Q: The target is a metallo-beta-lactamase domain-containing protein from Candidatus Desantisbacteria, possibly one domain of it: MTVKTVVVGELETNCYIIGDKENYAIIDPGADAKKIMMKMVKMVSGTSQSQTPFSKPVPIILTHAHPDHLGAAGEITGELKGQIYLHSLDSEWLKHIFGSLFPGLRNVEDNEIIKVGSIELRVIYTPGHTQGSICLYLEREGTLFSGDTLFAAGVGRTDLPGGDEESLRSSLKRLWTLPDSVKVYPGHGPQTTIKNEKGATGEIDGN

The starting design is a 76-residue minibinder: QSMGMRLYKILEKIYTRAPDYEAASSKPDLQYLEDQINALKKKVEAANIEESQRQFFLEEVEKLRQKLEALRKKFS

Computed backbone of the complex, before any changes:
């Protein structure tokens, strides 16, 4: 499995592109659609010339419904034809903001498996930063995409609309049950591990 | 951008300036926060949006007003 990070927007959101030889997905395309698309083209060209960019649908997976994690989603899905995955509670929230949902939006729930070729992402429901925040756990790869729930040396803020501190504490408790060696790819800032962050209770303002 | 997104960006900006009561370490500009909350309320009431969207934003305005009241007690 290949993981590439594209830092996007004024809030420096980590957009992740994950893939195997022929199958790709994008996590949290927050802004800069052209920058993300150029990275995709470079990855695909480096693996196979018979795969023109975007011959297979490329799903978009949203960890939560904050604007800095989804701002390029509509433009990218227009080009890449993939479904947009989001937890149902944050889908309802998006409807209030936009008056409609993304075309091709599909709700996901706790413990659901999203398949990207041979890659399997398990949805872990982790409310607290938003009502419908999720993490994506790749057990075989020992990898967690934590969105804005867990950061290096910090945790998601709970003081924005839909936030809840008690829910976040319960969600972090769920994450502490993962193996210590699991690599954490947060929505902002550097990578970390479950071991490094276990027992962290401080909140970091995740602007 | 949709009207809902414009209203949300205003809401988010105000939330960022009105930290949780326990997290506040210095006195925020309470009059500025009140003026921003009142301006947002007027924008929500006048906006061309669905009634369900209006009720969502009015509930968020009320939460901000409650946060302002908590800050007033802390720094009174």
């Amino acid at each position: 499995m290949t993981v590439k990070t594209v830092v996007v927007g004024e809030l420096e959101t980590n957009c992740y592109i994950i893939g195997d030889k022929e199958n790709y997905a994008i996590i949290d395309p927050g802004a800069d659609a052209k920058k993300i698309m150029m990275k995709m083209v470079k990855m695909v060209s480096g693996t196979s010339q018979s795969q023109t960019p975007f011959s297979k649908p490329v799903p978009i997976i949203l960890t939560h419904a904050h604007p800095d994690h989804l701002g390029a989603a509509g433009e990218i899905t227009g080009e890449l034809k993939g479904q947009i995955y989001l937890h149902s509670l944050d889908s309802e929230w998006l409807k209030h903001i936009f008056g409609s949902l993304f075309p091709g939006l599909r709700n996901v729930e706790d413990n659901e498996i999203i398949k990207v070729g041979s890659i399997e992402l398990r949805v872990i429901y982790t409310p607290g930063h938003t009502q419908g925040s999720i993490c994506l756990y790749l057990e075989r790869e020992g990898t967690l995409f934590s969105g804005d729930t867990l950061f290096a040396a910090g945790v998601g803020r709970t003081d924005l609309p839909g936030g809840d501190e008690e829910s976040l504490r319960s969600s972090l408790k769920r994450l502490w049950t993962l193996p210590d060696s699991v690599k954490v790819y947060p929505g902002h800032g550097p990578q970390t591990t479950i071991k490094n962050e276990k027992g962290a209770t401080g909140e970091i303002d995740g602007n | 951008q949709s009207m809902g997104m414009r209203l949300y960006k205003i809401l988010e900006k105000i939330y960022t300036r009105a930290p949780d009561y326990e997290a506040a370490s210095s006195k925020p500009d309470l009059q500025y926060l009140e003026d921003q909350i009142n301006a947002l309320k007027k924008k929500v009431e006048a906006a061309n949006i669905e009634e369900s969207q209006r009720q969502f934003f009015l509930e968020e305005v009320e939460k901000l007003r409650q946060k302002l009241e908590a800050l007033r007690k802390k720094f009174s």

How does it sit on the target?

A: The model finds no reliable placement for it. All structures and binding outcomes here come from computation, not experiment. This design is the first baseline, and each step mutates the best binder so far.

Q: What does Y8H do in the binder's first helix?

A: It is predicted to impair binding, so Y8 stays. Histidine is smaller and more polar than tyrosine, but neither design is placed firmly enough for contacts to explain the loss.

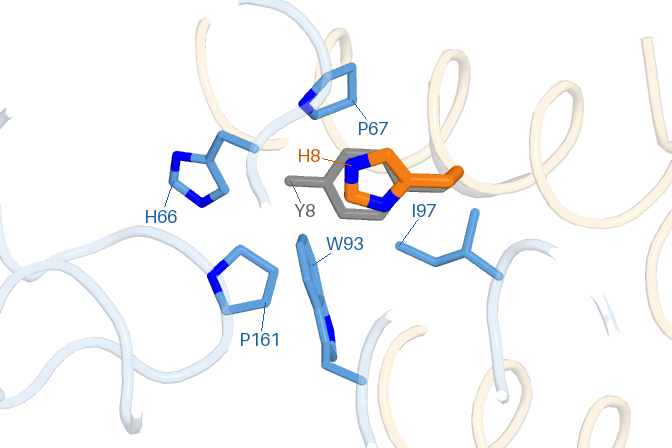
Y8H near target H66, P67, W93, I97 and P161, with the old side chain gray, the new one orange and the target's residues blue. Throughout, dashed lines are the polar contacts of just the one model drawn; only those that persist from model to model count as bonds in the text.

Q: And L11Q+Y15S+Q53K+F56N, across helices 1 and 3?

A: That is inferior by the score and is dropped. Three bulky, largely hydrophobic side chains turn polar, which may remove useful packing surface, though no dependable pose confirms this.

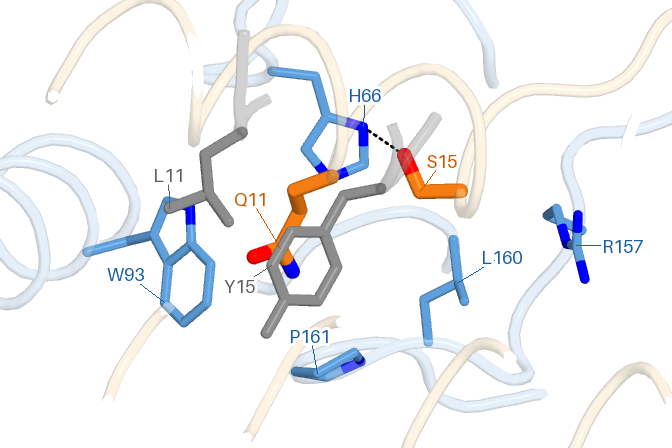
Y15S and L11Q, superimposed near target H66, W93, R157, L160 and P161.

Q: What about M5H+E12S+Y15E+F56W?

A: Predicted binding is weaker, so the start remains the baseline. Size and charge change together on the same two helices, and with the placement still uncertain, the cause is unclear.

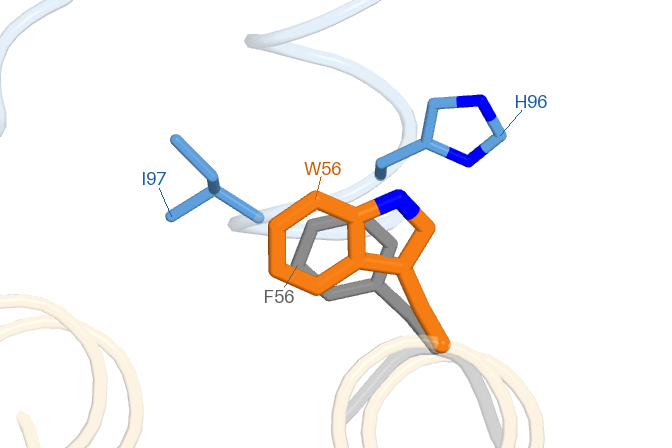
F56W, superimposed near target H96 and I97.

Q: What happens with G4P?

A: The modelled interface improves greatly, making this the new baseline. The binder now has a well-defined pose, with its P4 against the target's hydrophobic I97, F98 and L101. Proline offers a nonpolar ring where glycine has no side chain. It is also tolerated in a helix's first turn, so it may steady the start of helix 1.

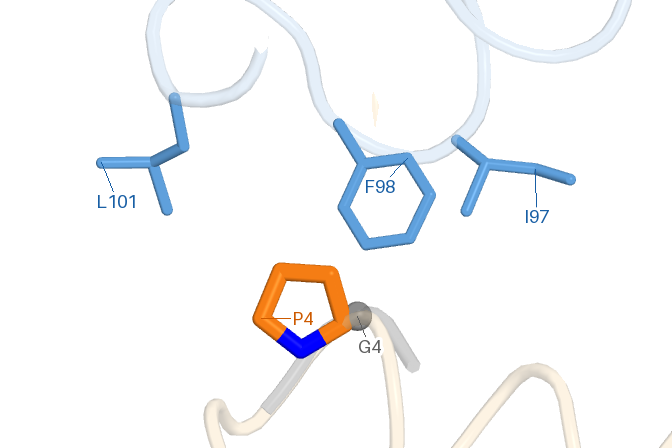
G4P, superimposed near target I97, F98 and L101.

Q: How does Y8M fare?

A: It is far less likely to bind, by the model, and is discarded. The baseline's Y8 rests against target H66, P67, W93, I97 and F98, and hydrogen bonds to W93 and the backbone of A65. Flexible methionine has neither the ring nor the hydroxyl, which may be why the pose becomes uncertain.

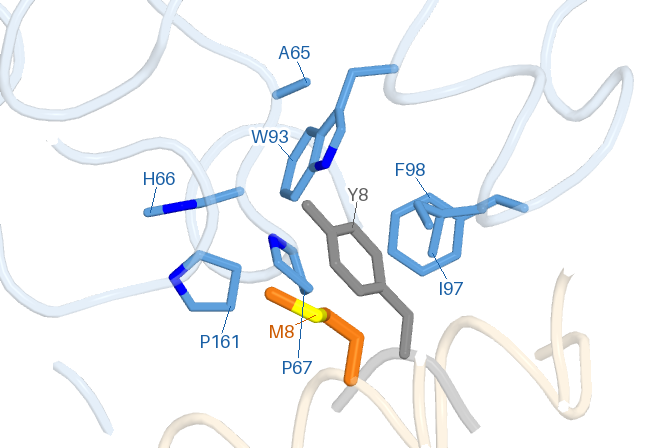
Y8M near target A65, H66, P67, W93, I97, F98 and P161.

Q: And Y8I?

A: Predicted binding is much weaker, with no reliable placement, so Y8 is kept. Isoleucine is hydrophobic but short and branched. Hydrophobicity alone seems insufficient among these target rings, which probably suit a broad aromatic face.

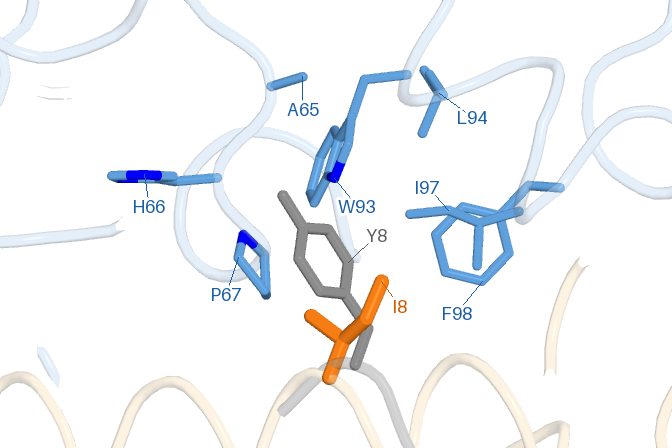
Y8I near target A65, H66, P67, W93, L94, I97 and F98.

Q: What comes of P4A+Y15W+F56Y+E60P?

A: The modelled interface deteriorates sharply, and the baseline stands. Beforehand, binder P4 has its hydrophobic patch, Y15 meets target P161, F56 lies against target W93, H96 and I97, and E60 grazes target W93. Afterward, no clear pose remains. Losing the first proline or putting one into helix 3 could each hurt, but this step cannot separate the mutations.

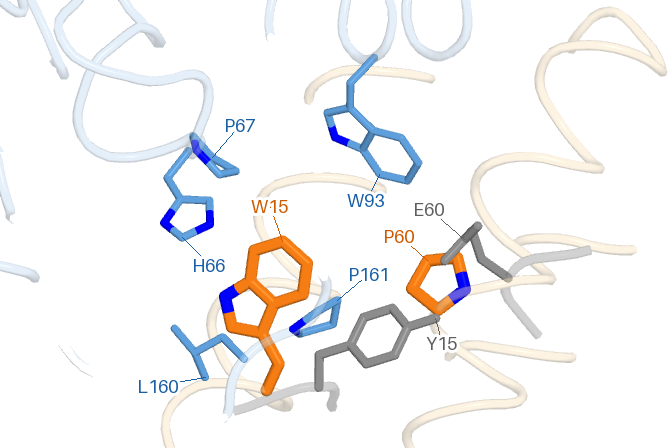
Y15W and E60P near target H66, P67, W93, L160 and P161.

Q: What does P19R do, further along helix 1?

A: It is predicted to improve binding greatly and joins the baseline. The local contacts do not explain this: P19 touches target D159, whereas R19 sits near target R157, a like charge. Removing proline may instead let the helix settle differently. Binder E12 now reaches target L160, binder T16 hydrogen bonds to target R157, and binder Y8 trades its bond to the target's A65 backbone for one to H66. Meanwhile, binder P4 and M5 lose touch with target I97 and L70, respectively.

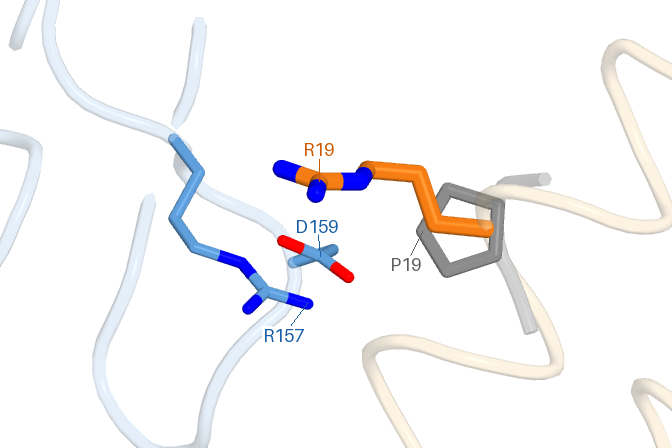
P19R, superimposed near target R157 and D159.

Q: How about F56T in helix 3?

A: It is inferior by the score, so F56 stays. The phenylalanine now spans target I97 and P161. Threonine touches target H96 and I97 and hydrogen bonds to H96, but gives up P161. The new bond apparently cannot repay the lost nonpolar reach.

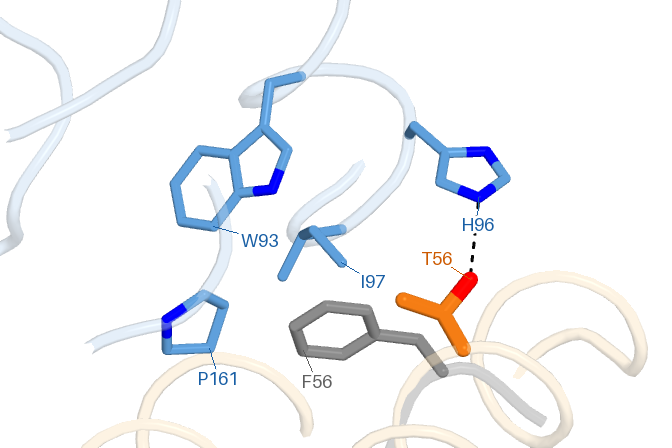
F56T near target W93, H96, I97 and P161.

Q: And E12Q?

A: Predicted binding is about the same, and the baseline keeps E12. Both side chains lean on target L160, and glutamine also touches target N207. The negative charge therefore seems dispensable here.

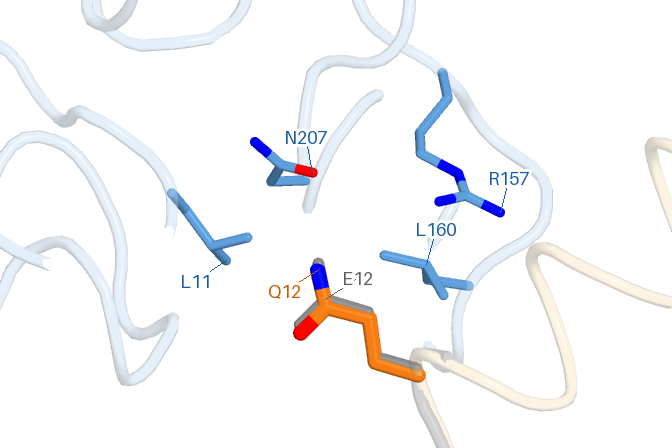
E12Q near target L11, R157, L160 and N207.

Q: What follows from M5E+Y8K+R19K+Q53K?

A: The variant is much less likely to bind, by the model, and is set aside. In the baseline, M5 contacts target F98 and L101, Y8 sits among the target's rings, R19 neighbors target R157, and Q53 hydrogen bonds to the backbone of target I97. The variant has no settled pose. Burying charges at positions 5 and 8 is a plausible cause, though neither is tested alone.

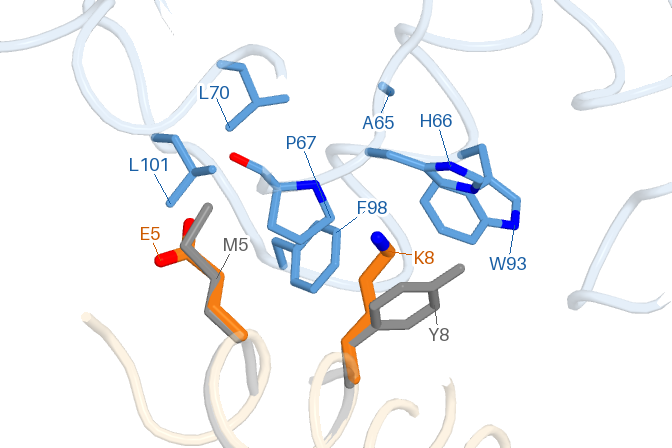
Y8K and M5E, superimposed near target A65, H66, P67, L70, W93, F98 and L101.

Q: What about M5R+E12Q+F56V+F57H?

A: This is predicted to impair binding severely, so none is retained. The placement again becomes unreliable. Arginine brings charge to M5's hydrophobic site, valine shortens the side chain spanning target I97 and P161, and histidine replaces F57, which only brushes target I97. Since E12Q alone is neutral, suspicion falls on the other three.

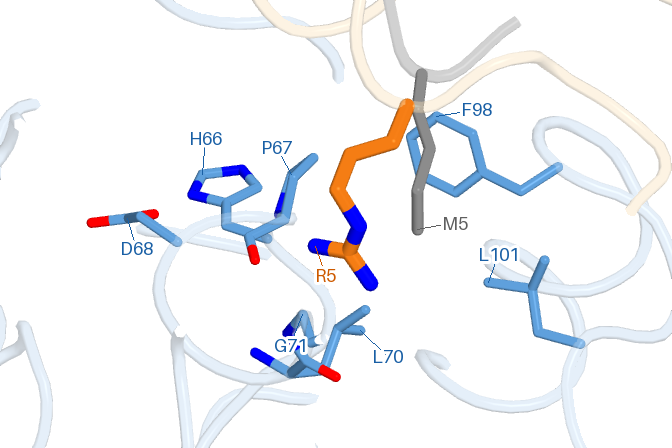
M5R, superimposed near target H66, P67, D68, L70, G71, F98 and L101.

Q: How does R6K+Y8W+D20E+S25E turn out?

A: The modelled interface improves, and all four enter the baseline. W8 lacks tyrosine's hydrogen bond to target H66, but still contacts target H66, P67, W93 and F98 and extends to L160 and P161. Binder L11 also gains contact with target P161. Binder positions 6 and 20 in helix 1, and 25 in a loop, make no consistent target contact before or after. The larger ring is thus a likely contributor, but this step does not isolate it.

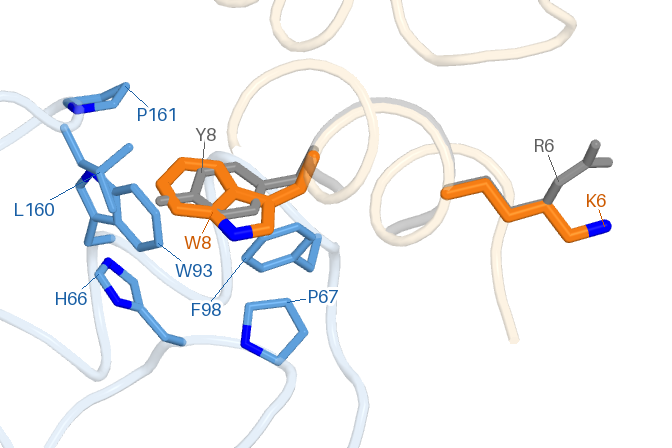
Y8W and R6K, with target H66, P67, W93, F98, L160 and P161.

Q: What does L11D do?

A: Predicted binding is far weaker, so the leucine stays. It lies against target P161, and with aspartate the binder has no dependable pose. A short, charged side chain probably pays heavily for shedding water beside that nonpolar ring.

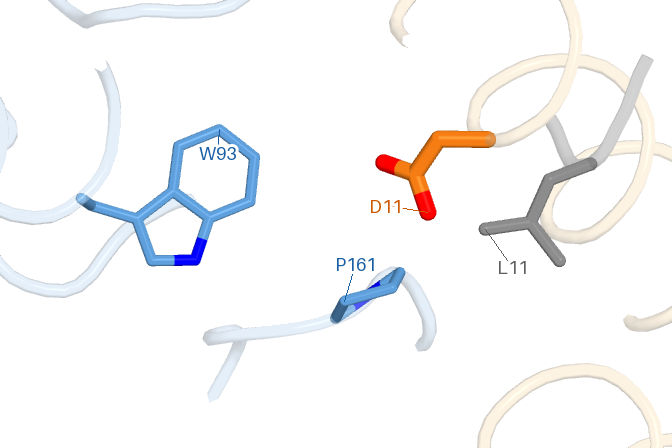
L11D, superimposed near target W93 and P161.

Q: And N38D in helix 2?

A: It is roughly level by the score, and N38 remains. Neither residue touches the target consistently, which fits the lack of effect.

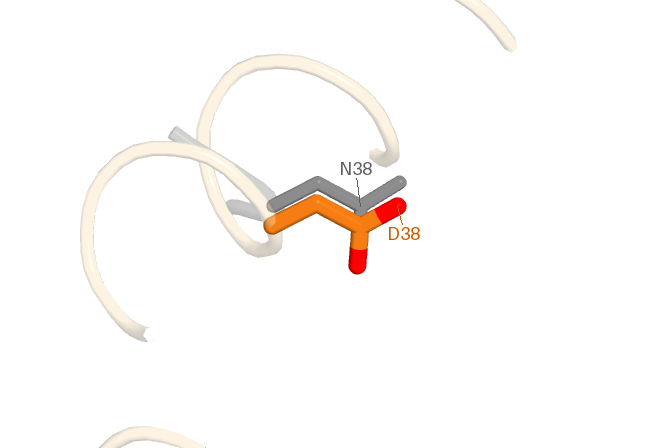
N38D, with no target residue close enough to draw.

Q: What happens with Q53D?

A: The modelled interface deteriorates greatly, so Q53 is kept. Glutamine rests on target I97 and hydrogen bonds to its backbone, while the shorter aspartate touches and bonds to target H96 instead. Binder P4 regains target I97, but binder W8 loses target F98. This suggests that glutamine's backbone bond helps position the wider interface.

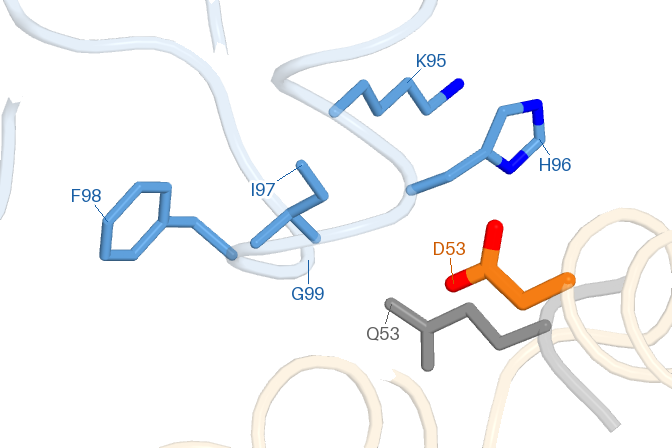
Q53D near target K95, H96, I97, F98 and G99.

Q: Which design is best overall?

A: It carries G4P+R6K+Y8W+P19R+D20E+S25E, with a confidently modelled interface and far stronger predicted binding than the start. Its sequence is: QSMPMKLWKILEKIYTRAREYEAAESKPDLQYLEDQINALKKKVEAANIEESQRQFFLEEVEKLRQKLEALRKKFS

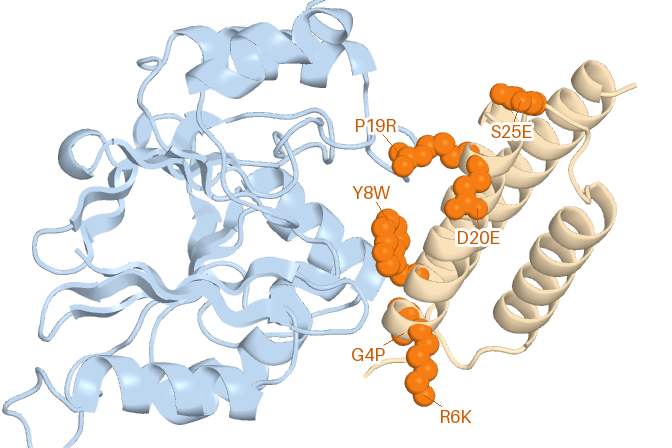
The whole final complex, with the target pale blue, the binder pale orange and side chains that differ from the start as orange spheres.

Q: What does this target want from a binder?

A: The predictions favor a largely nonpolar face on helices 1 and 3, covering target P67, W93, I97 and F98 and the loop at L160 and P161. On the binder, that means a large aromatic at 8, proline at 4, leucine at 11, phenylalanine at 56, and glutamine at 53 to reach the target's backbone. Binder M5 and Y15 add packing, though neither is tested alone. Arginine is favored over proline at 19, perhaps for helix shape, while T16 bonds to target R157.

Binder positions 12 and 38 tolerate the conservative swaps tried. The predictions disfavor smaller or nonaromatic residues at 8, charge on the hydrophobic face, and short polar residues at 53 or 56, even when these gain a hydrogen bond to target H96.